Client: The target is cell wall / vacuolar inhibitor of fructosidase 2-like, from Magnolia sinica.

Target sequence: MRILPISLLVVLLYISQSSASLPIEKDANLIRETCNHTSYHHLCVYSLQSDPRSYTANVSGLAMISIELARANATDTLLYISMLLKKSAGELMNRSLDTCYNEYELAIDRFNEGIEEYHSKEYSDIGQLVVDAAGMAETCEEEFKFYNLKSPLTQRNRLLRQLSNIAADIVWILR

Starting minibinder: MEFDEDDEEVREMMETLMEENGISKEEFKEQLAKFKAEMGDDDDDSEEEVLGAFALYLQRRRR

Backbone model:
């Protein structure tokens, strides 16, 4: 109370001026408007809002952020698969997890290629690159079904497919 | 909205999510209901989409 004499008023004015921005409200509307073009409106908005850069990005920036979010998700799952492989869960399960590890490495490569194409302003292939990554998550899930195993990755595989399709949908806006 | 636990894919998504987060089915339903109330869930959203968003929500609370 007394320890802020300079003061709450000066600090509040400074904060008010710094945060008094129509751009923040406008950029929140852009996130929703952009996500209305995707197959996963709610997930798209929730995902992009987790990254502060989304609030100052244009549609091109939102496309790039969505690819990065999908890549981060795939990377987290690759680490999770590594942890499962260290536990040695039986021959068919470990074989299926090895396949999933390779599929997720390929998915990450596709996202990296998409990010490189974005920086080169070569947008025509990015959509297909991220759709390929979605297919790799599906291939991983199908491996467990093929051997009649209970997949330990069903939610993670589905989520990556959704995030990849969101990224592709936003990239398609740029064409 | 209530999830169709008879849908094999929805059930498998829920089970893997519960196992990874170490939560019971009762706790999962309770936390999911709170999440949907906070997010203003749209009746048009698919079960898979809602579970995807909930998975991100749980991840953020852990990390």
């Amino acid at each position: 109370m007394r320890i802020l004499p300079i003061s709450l008023l000066v600090v509040l004015l400074y904060i008010s001026q710094s945060s008094a921005s129509l751009p923040i409200e406008k950029d929140a509307n852009l996130i929703r408007e952009t996500c209305n073009h995707t197959s996963y409106h709610h997930l798209c908005v929730y995902s992009l809002q987790s990254d502060p850069r989304s609030y100052t990005a244009n549609v091109s920036g939102l496309a790039m952020i969505s690819i990065e979010l999908a890549r981060a998700n795939a990377t987290d799952t690759l680490l999770y698969i590594s942890m499962l492989l260290k536990k040695s869960a039986g021959e068919l399960m470990n074989r299926s997890l090895d396949t999933c590890y390779n599929e997720y490495e390929l998915a990450i490569d596709r996202f990296n290629e998409g990010i490189e194409e974005y920086h080169s302003k070569e947008y025509s292939d990015i959509g297909q690159l991220v759709v390929d990554a979605a297919g790799m998550a599906e291939t991983c899930e199908e491996e467990f079904k093929f051997y009649n195993l209970k997949s330990p990755l069903t939610q993670r595989n589905r989520l990556l497919r959704q995030l990849s399709n969101i990224a592709a949908d936003i990239v398609w806006i740029l064409r | 909205m209530e999830f169709d636990e008879d849908d094999e894919e929805v059930r498998e998504m829920m089970e893997t999510l519960m196992e990874e987060n170490g939560i019971s089915k009762e706790e999962f339903k309770e936390q999911l209901a709170k999440f949907k109330a906070e997010m203003g869930d749209d009746d048009d959203d698919s079960e898979e989409e809602v579970l995807g968003a909930f998975a991100l929500y749980l991840q953020r609370r852990r990390r």

Consultant: All structures and binding outcomes here are computed predictions, not measurements.

Client: What happens with Glu20Leu and Glu49Gln in the binder?

Consultant: Predicted affinity decreases sharply, and no reliable pose emerges. Originally, Glu20 forms a salt bridge with target Arg156, while Glu49 hydrogen-bonds to the backbone of target His41, His42 and Leu43. Losing either carboxylate could be responsible.

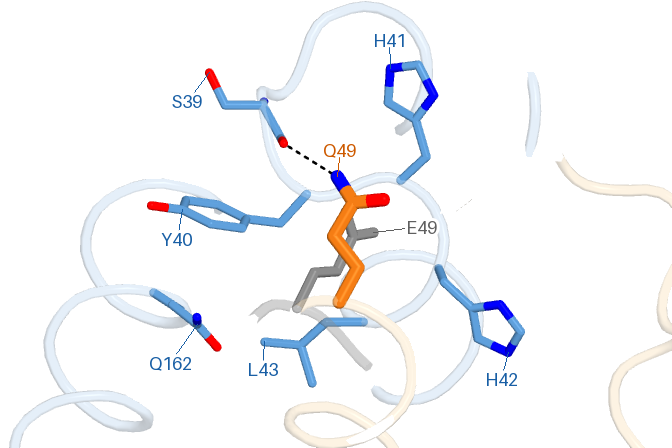
Glu49Gln near target His41, His42 and Leu43, with the old side chain gray, the new orange and target residues blue. Here and below, any dashes link polar atoms that lie close in one sampled model; the discussion ignores those that don't recur across predictions.

Client: What about Glu12His, Asp45Ser, Glu49Leu and Leu51Gln?

Consultant: This variant is predicted to bind far more weakly, with its placement uncertain. Leucine cannot reproduce Glu49's hydrogen bonds, and serine may not keep Asp45's bond to target His42, but four simultaneous substitutions obscure the cause.

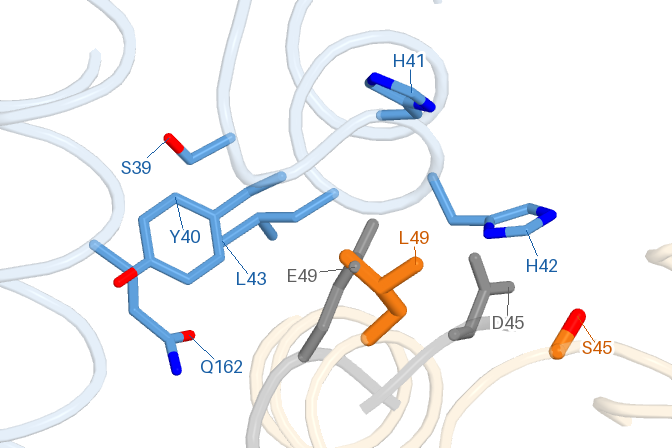
Glu49Leu and Asp45Ser near target His42 and Leu43.

Client: And Glu49Gln, Gly52Trp, Ala55Thr and Arg63Leu?

Consultant: Predicted binding is greatly reduced, again without a trustworthy pose. Besides changing Glu49, this removes Arg63's salt bridge to target Asp76 and may crowd target Gln155, which lies against Gly52 and Ala55.

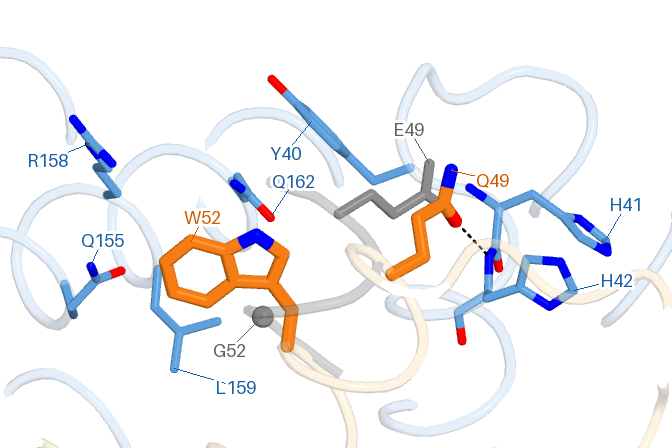
Glu49Gln and Gly52Trp with target His42, Gln155 and Leu159.

Client: How does Gly52Gln fare?

Consultant: It is predicted to bind more tightly and becomes the template, the design that further substitutions build on. Glycine, in the binder's third helix, only grazes the target. Glutamine hydrogen-bonds to target Gln155, including its backbone, and rests against Leu159, apparently filling spare room with a well-matched amide.

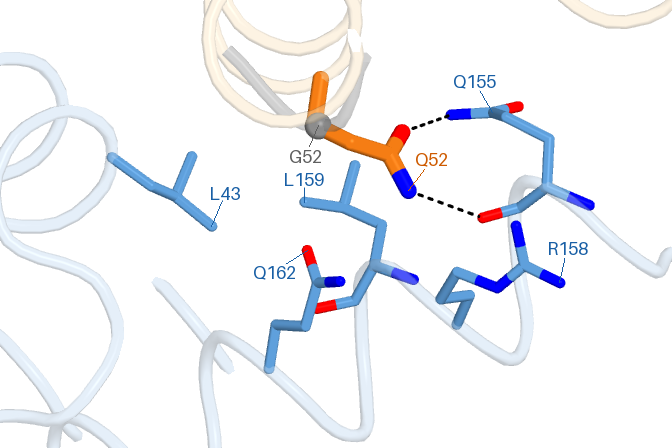
Gly52Gln with target Gln155, Leu159 and Gln162.

Client: What comes of Glu38Arg, Asp42Leu, Gln52Met and Arg62Lys?

Consultant: The combination is far inferior by the score. Met52 lies against target Gln155, Arg158 and Leu159 but loses glutamine's hydrogen bonds, while Lys62 lacks arginine's salt bridge to target Asp76. Binder positions 38 and 42 make little or no contact. The lost polar pairings are plausible causes, though none is isolated.

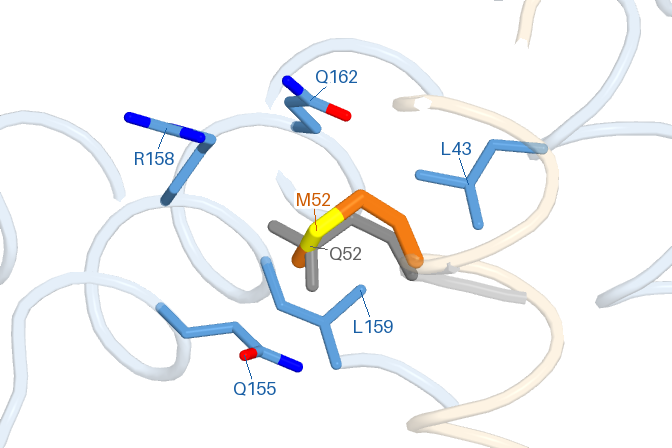
Gln52Met with target Gln155, Arg158 and Leu159.

Client: What does Leu17Ile do?

Consultant: It is predicted to be very harmful, leaving no dependable pose. Leu17, in the first helix, only brushes target Gln155, so contacts do not explain this. Isoleucine's branching close to the backbone might disturb the binder's own packing.

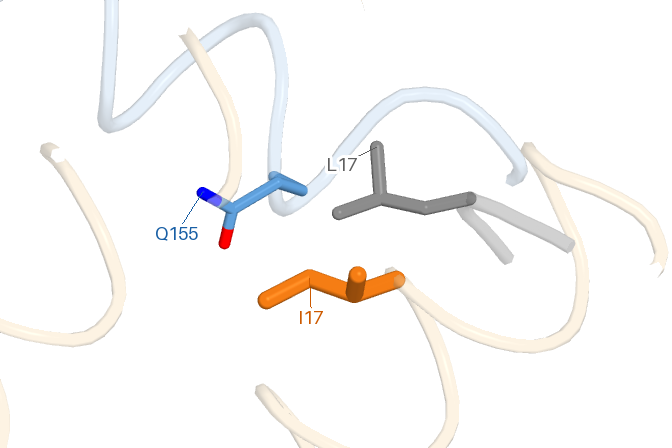
Leu17Ile beside target Gln155.

Client: How about Asp45Glu with Ala53Lys?

Consultant: Predicted binding is essentially unchanged, and the template stays. Loop residue 45 trades its hydrogen bond with target His42 for simple contact. Lys53 keeps alanine's contact with target Tyr46 and also reaches His42, so gains and losses may cancel.

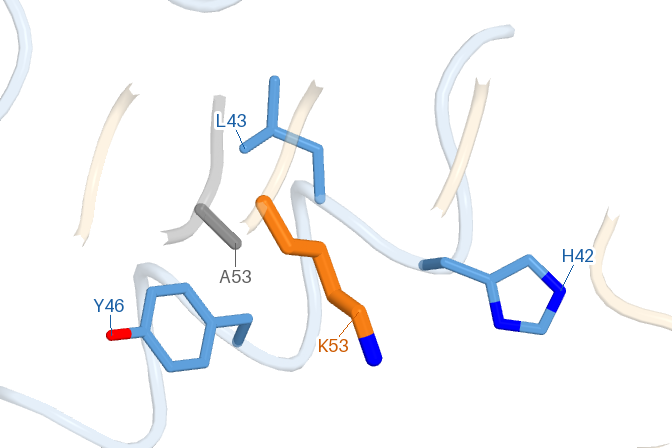
Ala53Lys with target His42, Leu43 and Tyr46.

Client: And Glu12Arg with Glu49Ser?

Consultant: Predicted affinity decreases steeply, and the binder adopts a different pose. Glu12 had paired with target Lys150, and Glu49 had bonded to the backbone of target His42; neither replacement holds a lasting contact. Charge reversal near Lys150 or loss of the backbone bond could explain the shift.

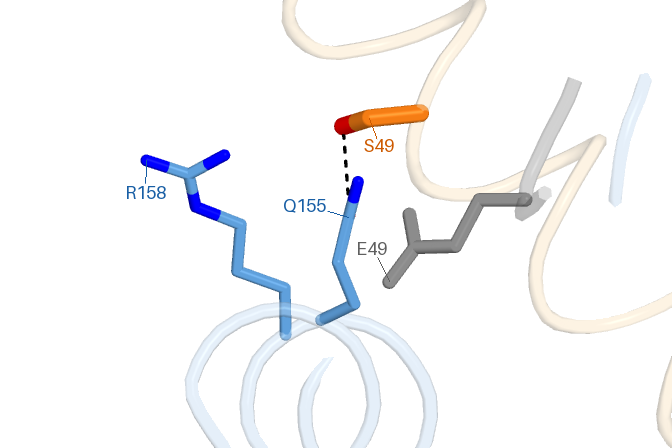
Glu49Ser with target Gln155 and Arg158, the old binder laid onto the new pose.

Client: What is the effect of Gln59Trp?

Consultant: It is predicted to bind more weakly. Glutamine hydrogen-bonds to target Asn73, whereas tryptophan covers target Leu69, Ala72, Asn73 and Asp76 and bonds to Asp76 instead. The contacts look richer, so they do not readily explain the decline.

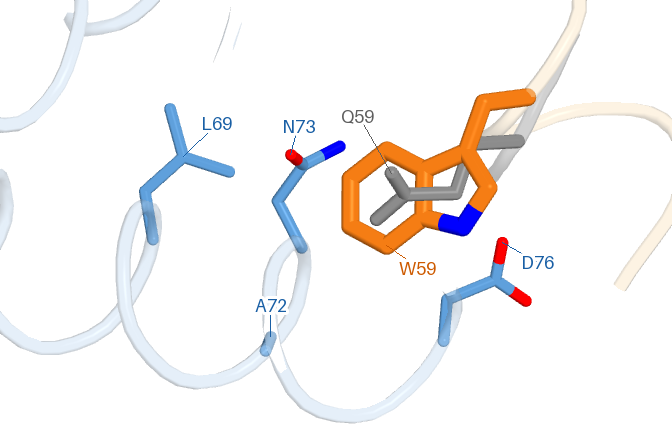
Gln59Trp with target Leu69, Ala72, Asn73 and Asp76.

Client: What about Thr16Glu, Asp45Glu, Ala53Lys and Gln59Trp together?

Consultant: Predicted binding is improved, and all four enter the template. Thr16 had no stable contact, but Glu16 reaches target Pro152 and Leu153 and hydrogen-bonds to the backbone of Thr154 and Gln155. Carboxylates suit the exposed backbone NH groups at the start of a helix like this one.

On the target, Glu45 touches His42, Lys53 meets Leu43 and Tyr46, and Trp59 covers the Leu69 patch. Since those three did not help earlier, Glu16 is the likely contributor, though it may depend on them.

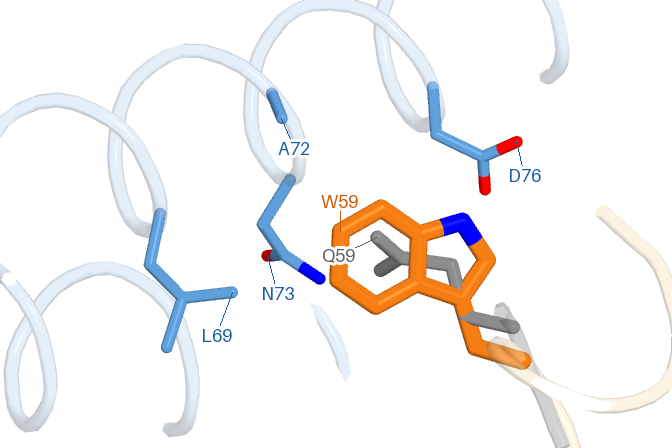
Gln59Trp against target Leu69, Ala72, Asn73 and Asp76.

Client: How do Met13Val and Trp59Lys fare?

Consultant: They are far inferior by the score. Val13 keeps contact with target Gln155 but loses Thr154. Lys59 gains a salt bridge to target Asp76, yet abandons Leu69, Ala72 and Asn73 and approaches the positive Arg156. Binder Arg62 also loses its Asp76 bridge, so the new pairing may merely displace an existing one.

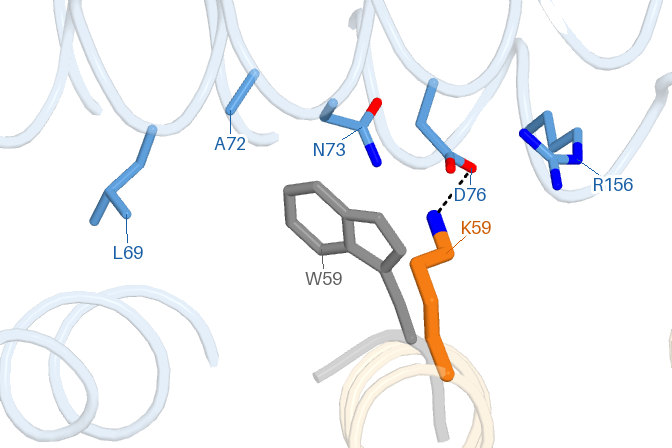
Trp59Lys with target Leu69, Asp76 and Arg156.

Client: And Asp42Glu?

Consultant: It is predicted to be harmless, but brings no gain and is left out. Either acid in this binder loop rests against target His42.

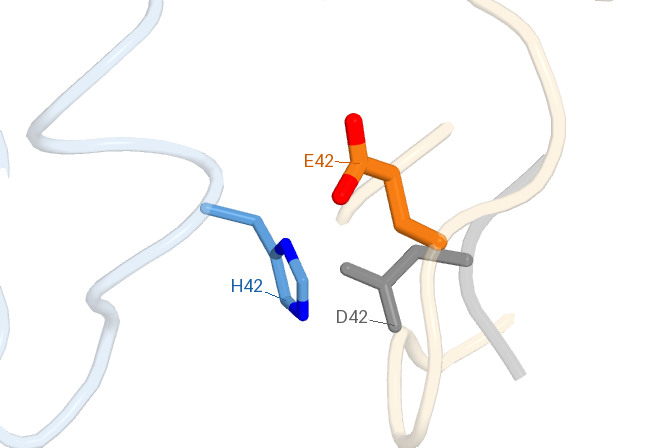
Asp42Glu beside target His42.

Client: What happens with Ala55Asn and Arg60Leu?

Consultant: Predicted affinity increases, making this the template. Ala55 scarcely reaches target Gln155, while asparagine hydrogen-bonds to its backbone and contacts Leu159. Arg60 had leaned on target Ser50, and leucine only skims that area. Binder Glu20 also settles against target Pro152 and Leu153. The added hydrogen bond is an attractive explanation, but the two substitutions are not separated.

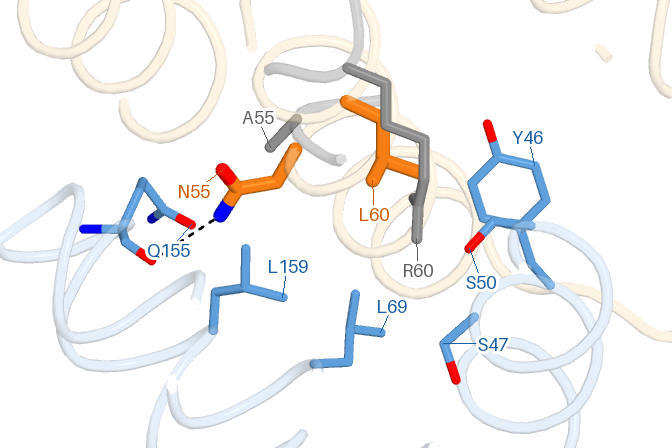
Arg60Leu and Ala55Asn with target Ser50, Gln155 and Leu159.

Client: What does Glu49Asp do?

Consultant: Predicted binding is about the same, so Glu49 stays. In this template it hardly touches target His42. Aspartate makes somewhat firmer contact and preserves the negative charge.

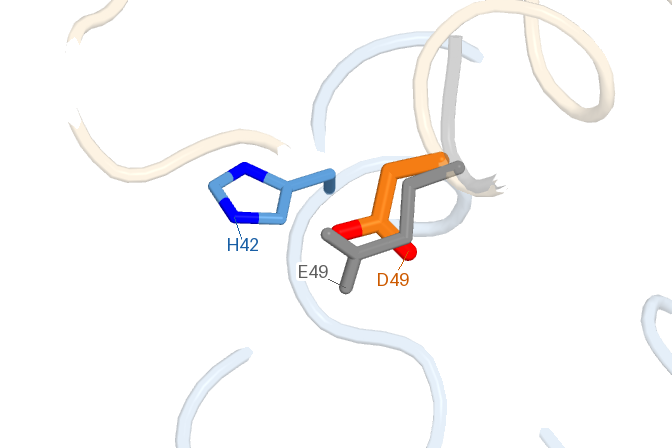
Glu49Asp beside target His42.

Client: And Ser46Pro?

Consultant: It is level by the score and is not adopted. Neither residue at this binder loop position has a sustained target contact.

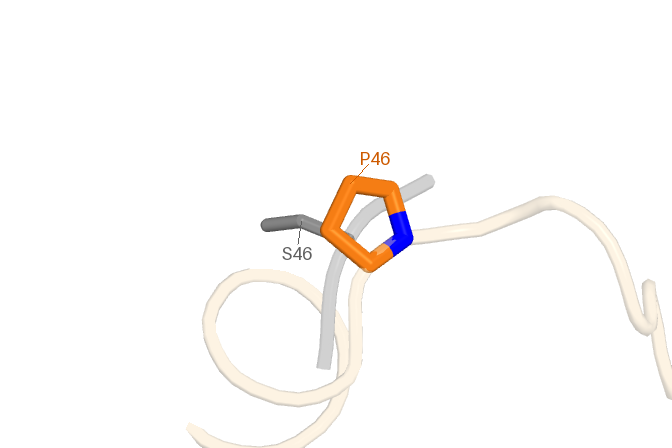
Ser46Pro, with no target residue close enough to draw.

Client: How about Asn55Tyr with Arg62Lys?

Consultant: The pair is predicted to bind more weakly. Tyrosine lies against target Gln155, Arg156 and Leu159 but gives up asparagine's backbone hydrogen bond. Lys62 loses the bridge to target Asp76 while remaining near the like-charged Arg156. Either loss might matter.

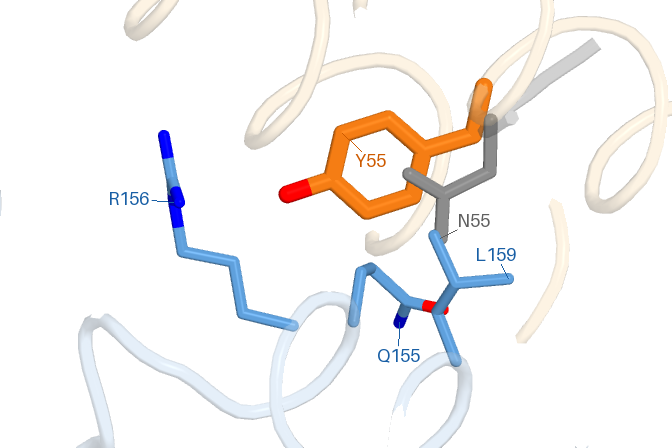
Asn55Tyr with target Gln155, Arg156 and Leu159.

Client: What comes of Lys29Asp?

Consultant: Predicted affinity barely moves, and the template stands. This second-helix position makes no consistent target contact, which probably explains why reversing its charge is tolerated.

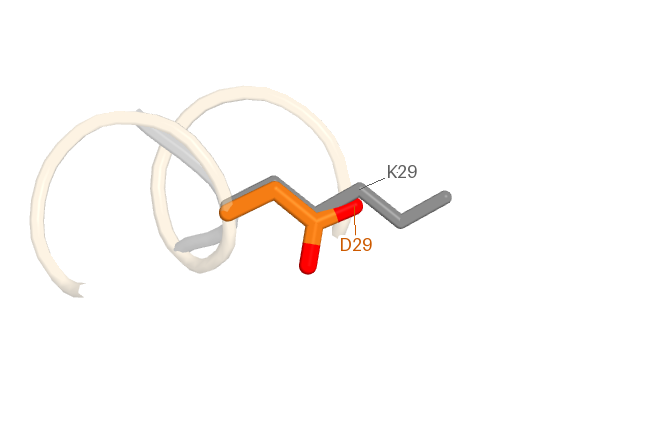
Lys29Asp, with no target residue close enough to draw.

Client: And Arg62Lys alone?

Consultant: Predicted binding is practically unchanged, and Arg62 is retained. The salt bridge to target Asp76 disappears at little apparent cost, which points to Tyr55 as the likelier problem when the two were combined.

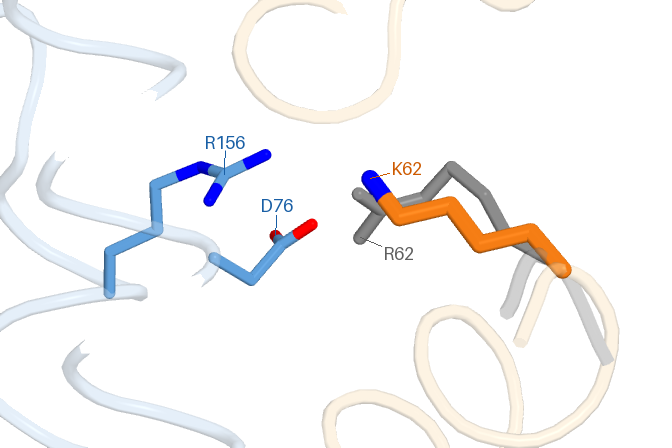
Arg62Lys with target Asp76 and Arg156.

Client: What about Lys53Asn with Asn55Tyr?

Consultant: They are predicted to be strongly harmful. Tyr55 again forfeits the bond to target Gln155, and the shorter Asn53 largely withdraws from target His42, Leu43 and Tyr46. The steeper decline than with Asn55Tyr and Arg62Lys suggests that Lys53's long side chain contributes in this template.

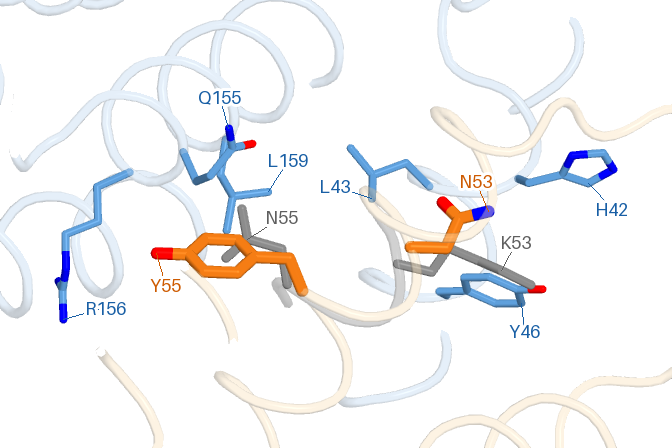
Lys53Asn and Asn55Tyr with target His42, Tyr46, Gln155 and Leu159.

Client: Which design is best overall?

Consultant: The one carrying Thr16Glu, Asp45Glu, Gly52Gln, Ala53Lys, Ala55Asn, Gln59Trp and Arg60Leu. It is predicted to bind far more tightly than the starting design, with a confidently modelled interface.

Final sequence: MEFDEDDEEVREMMEELMEENGISKEEFKEQLAKFKAEMGDDDDESEEEVLQKFNLYLWLRRR

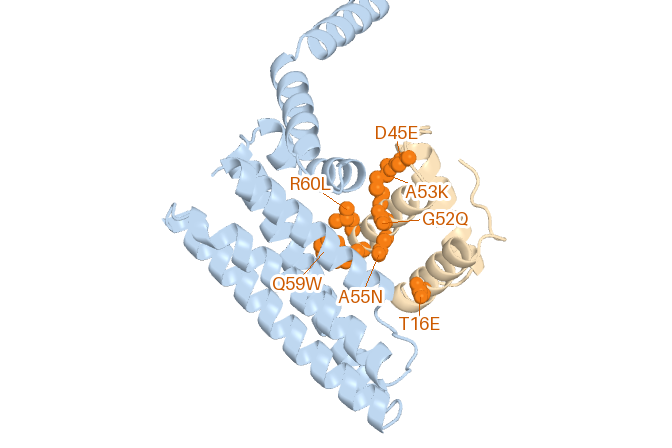
The final complex, with the target pale blue, the binder pale orange and side chains that differ from the start as orange spheres.

Client: What does this target want from a binder?

Consultant: The predictions favor hydrogen-bonding partners around target Thr154, Gln155 and Arg156, especially their backbone. In the final model, binder Glu16, Glu20 and Asn55 supply these, with Glu16 also pairing with target Lys150. Binder position 52 favors glutamine over glycine, although in the final model it rests against target Gln162.

They also favor covering target Leu43 and Tyr46 with long or hydrophobic side chains: binder Lys53 and Leu56 touch both, while Phe35, Met39 and Tyr57 surround Tyr46. Binder Trp59 covers target Leu69 and Ala72, but belongs only to a successful combination and is unfavorable alone.

The clearest thing to avoid is isoleucine at binder position 17. Tyrosine at 55, methionine at 52, lysine at 59 and removal of the acid at 49 also fare poorly, though always alongside other substitutions. Extra contact or a new salt bridge does not by itself ensure better predicted binding.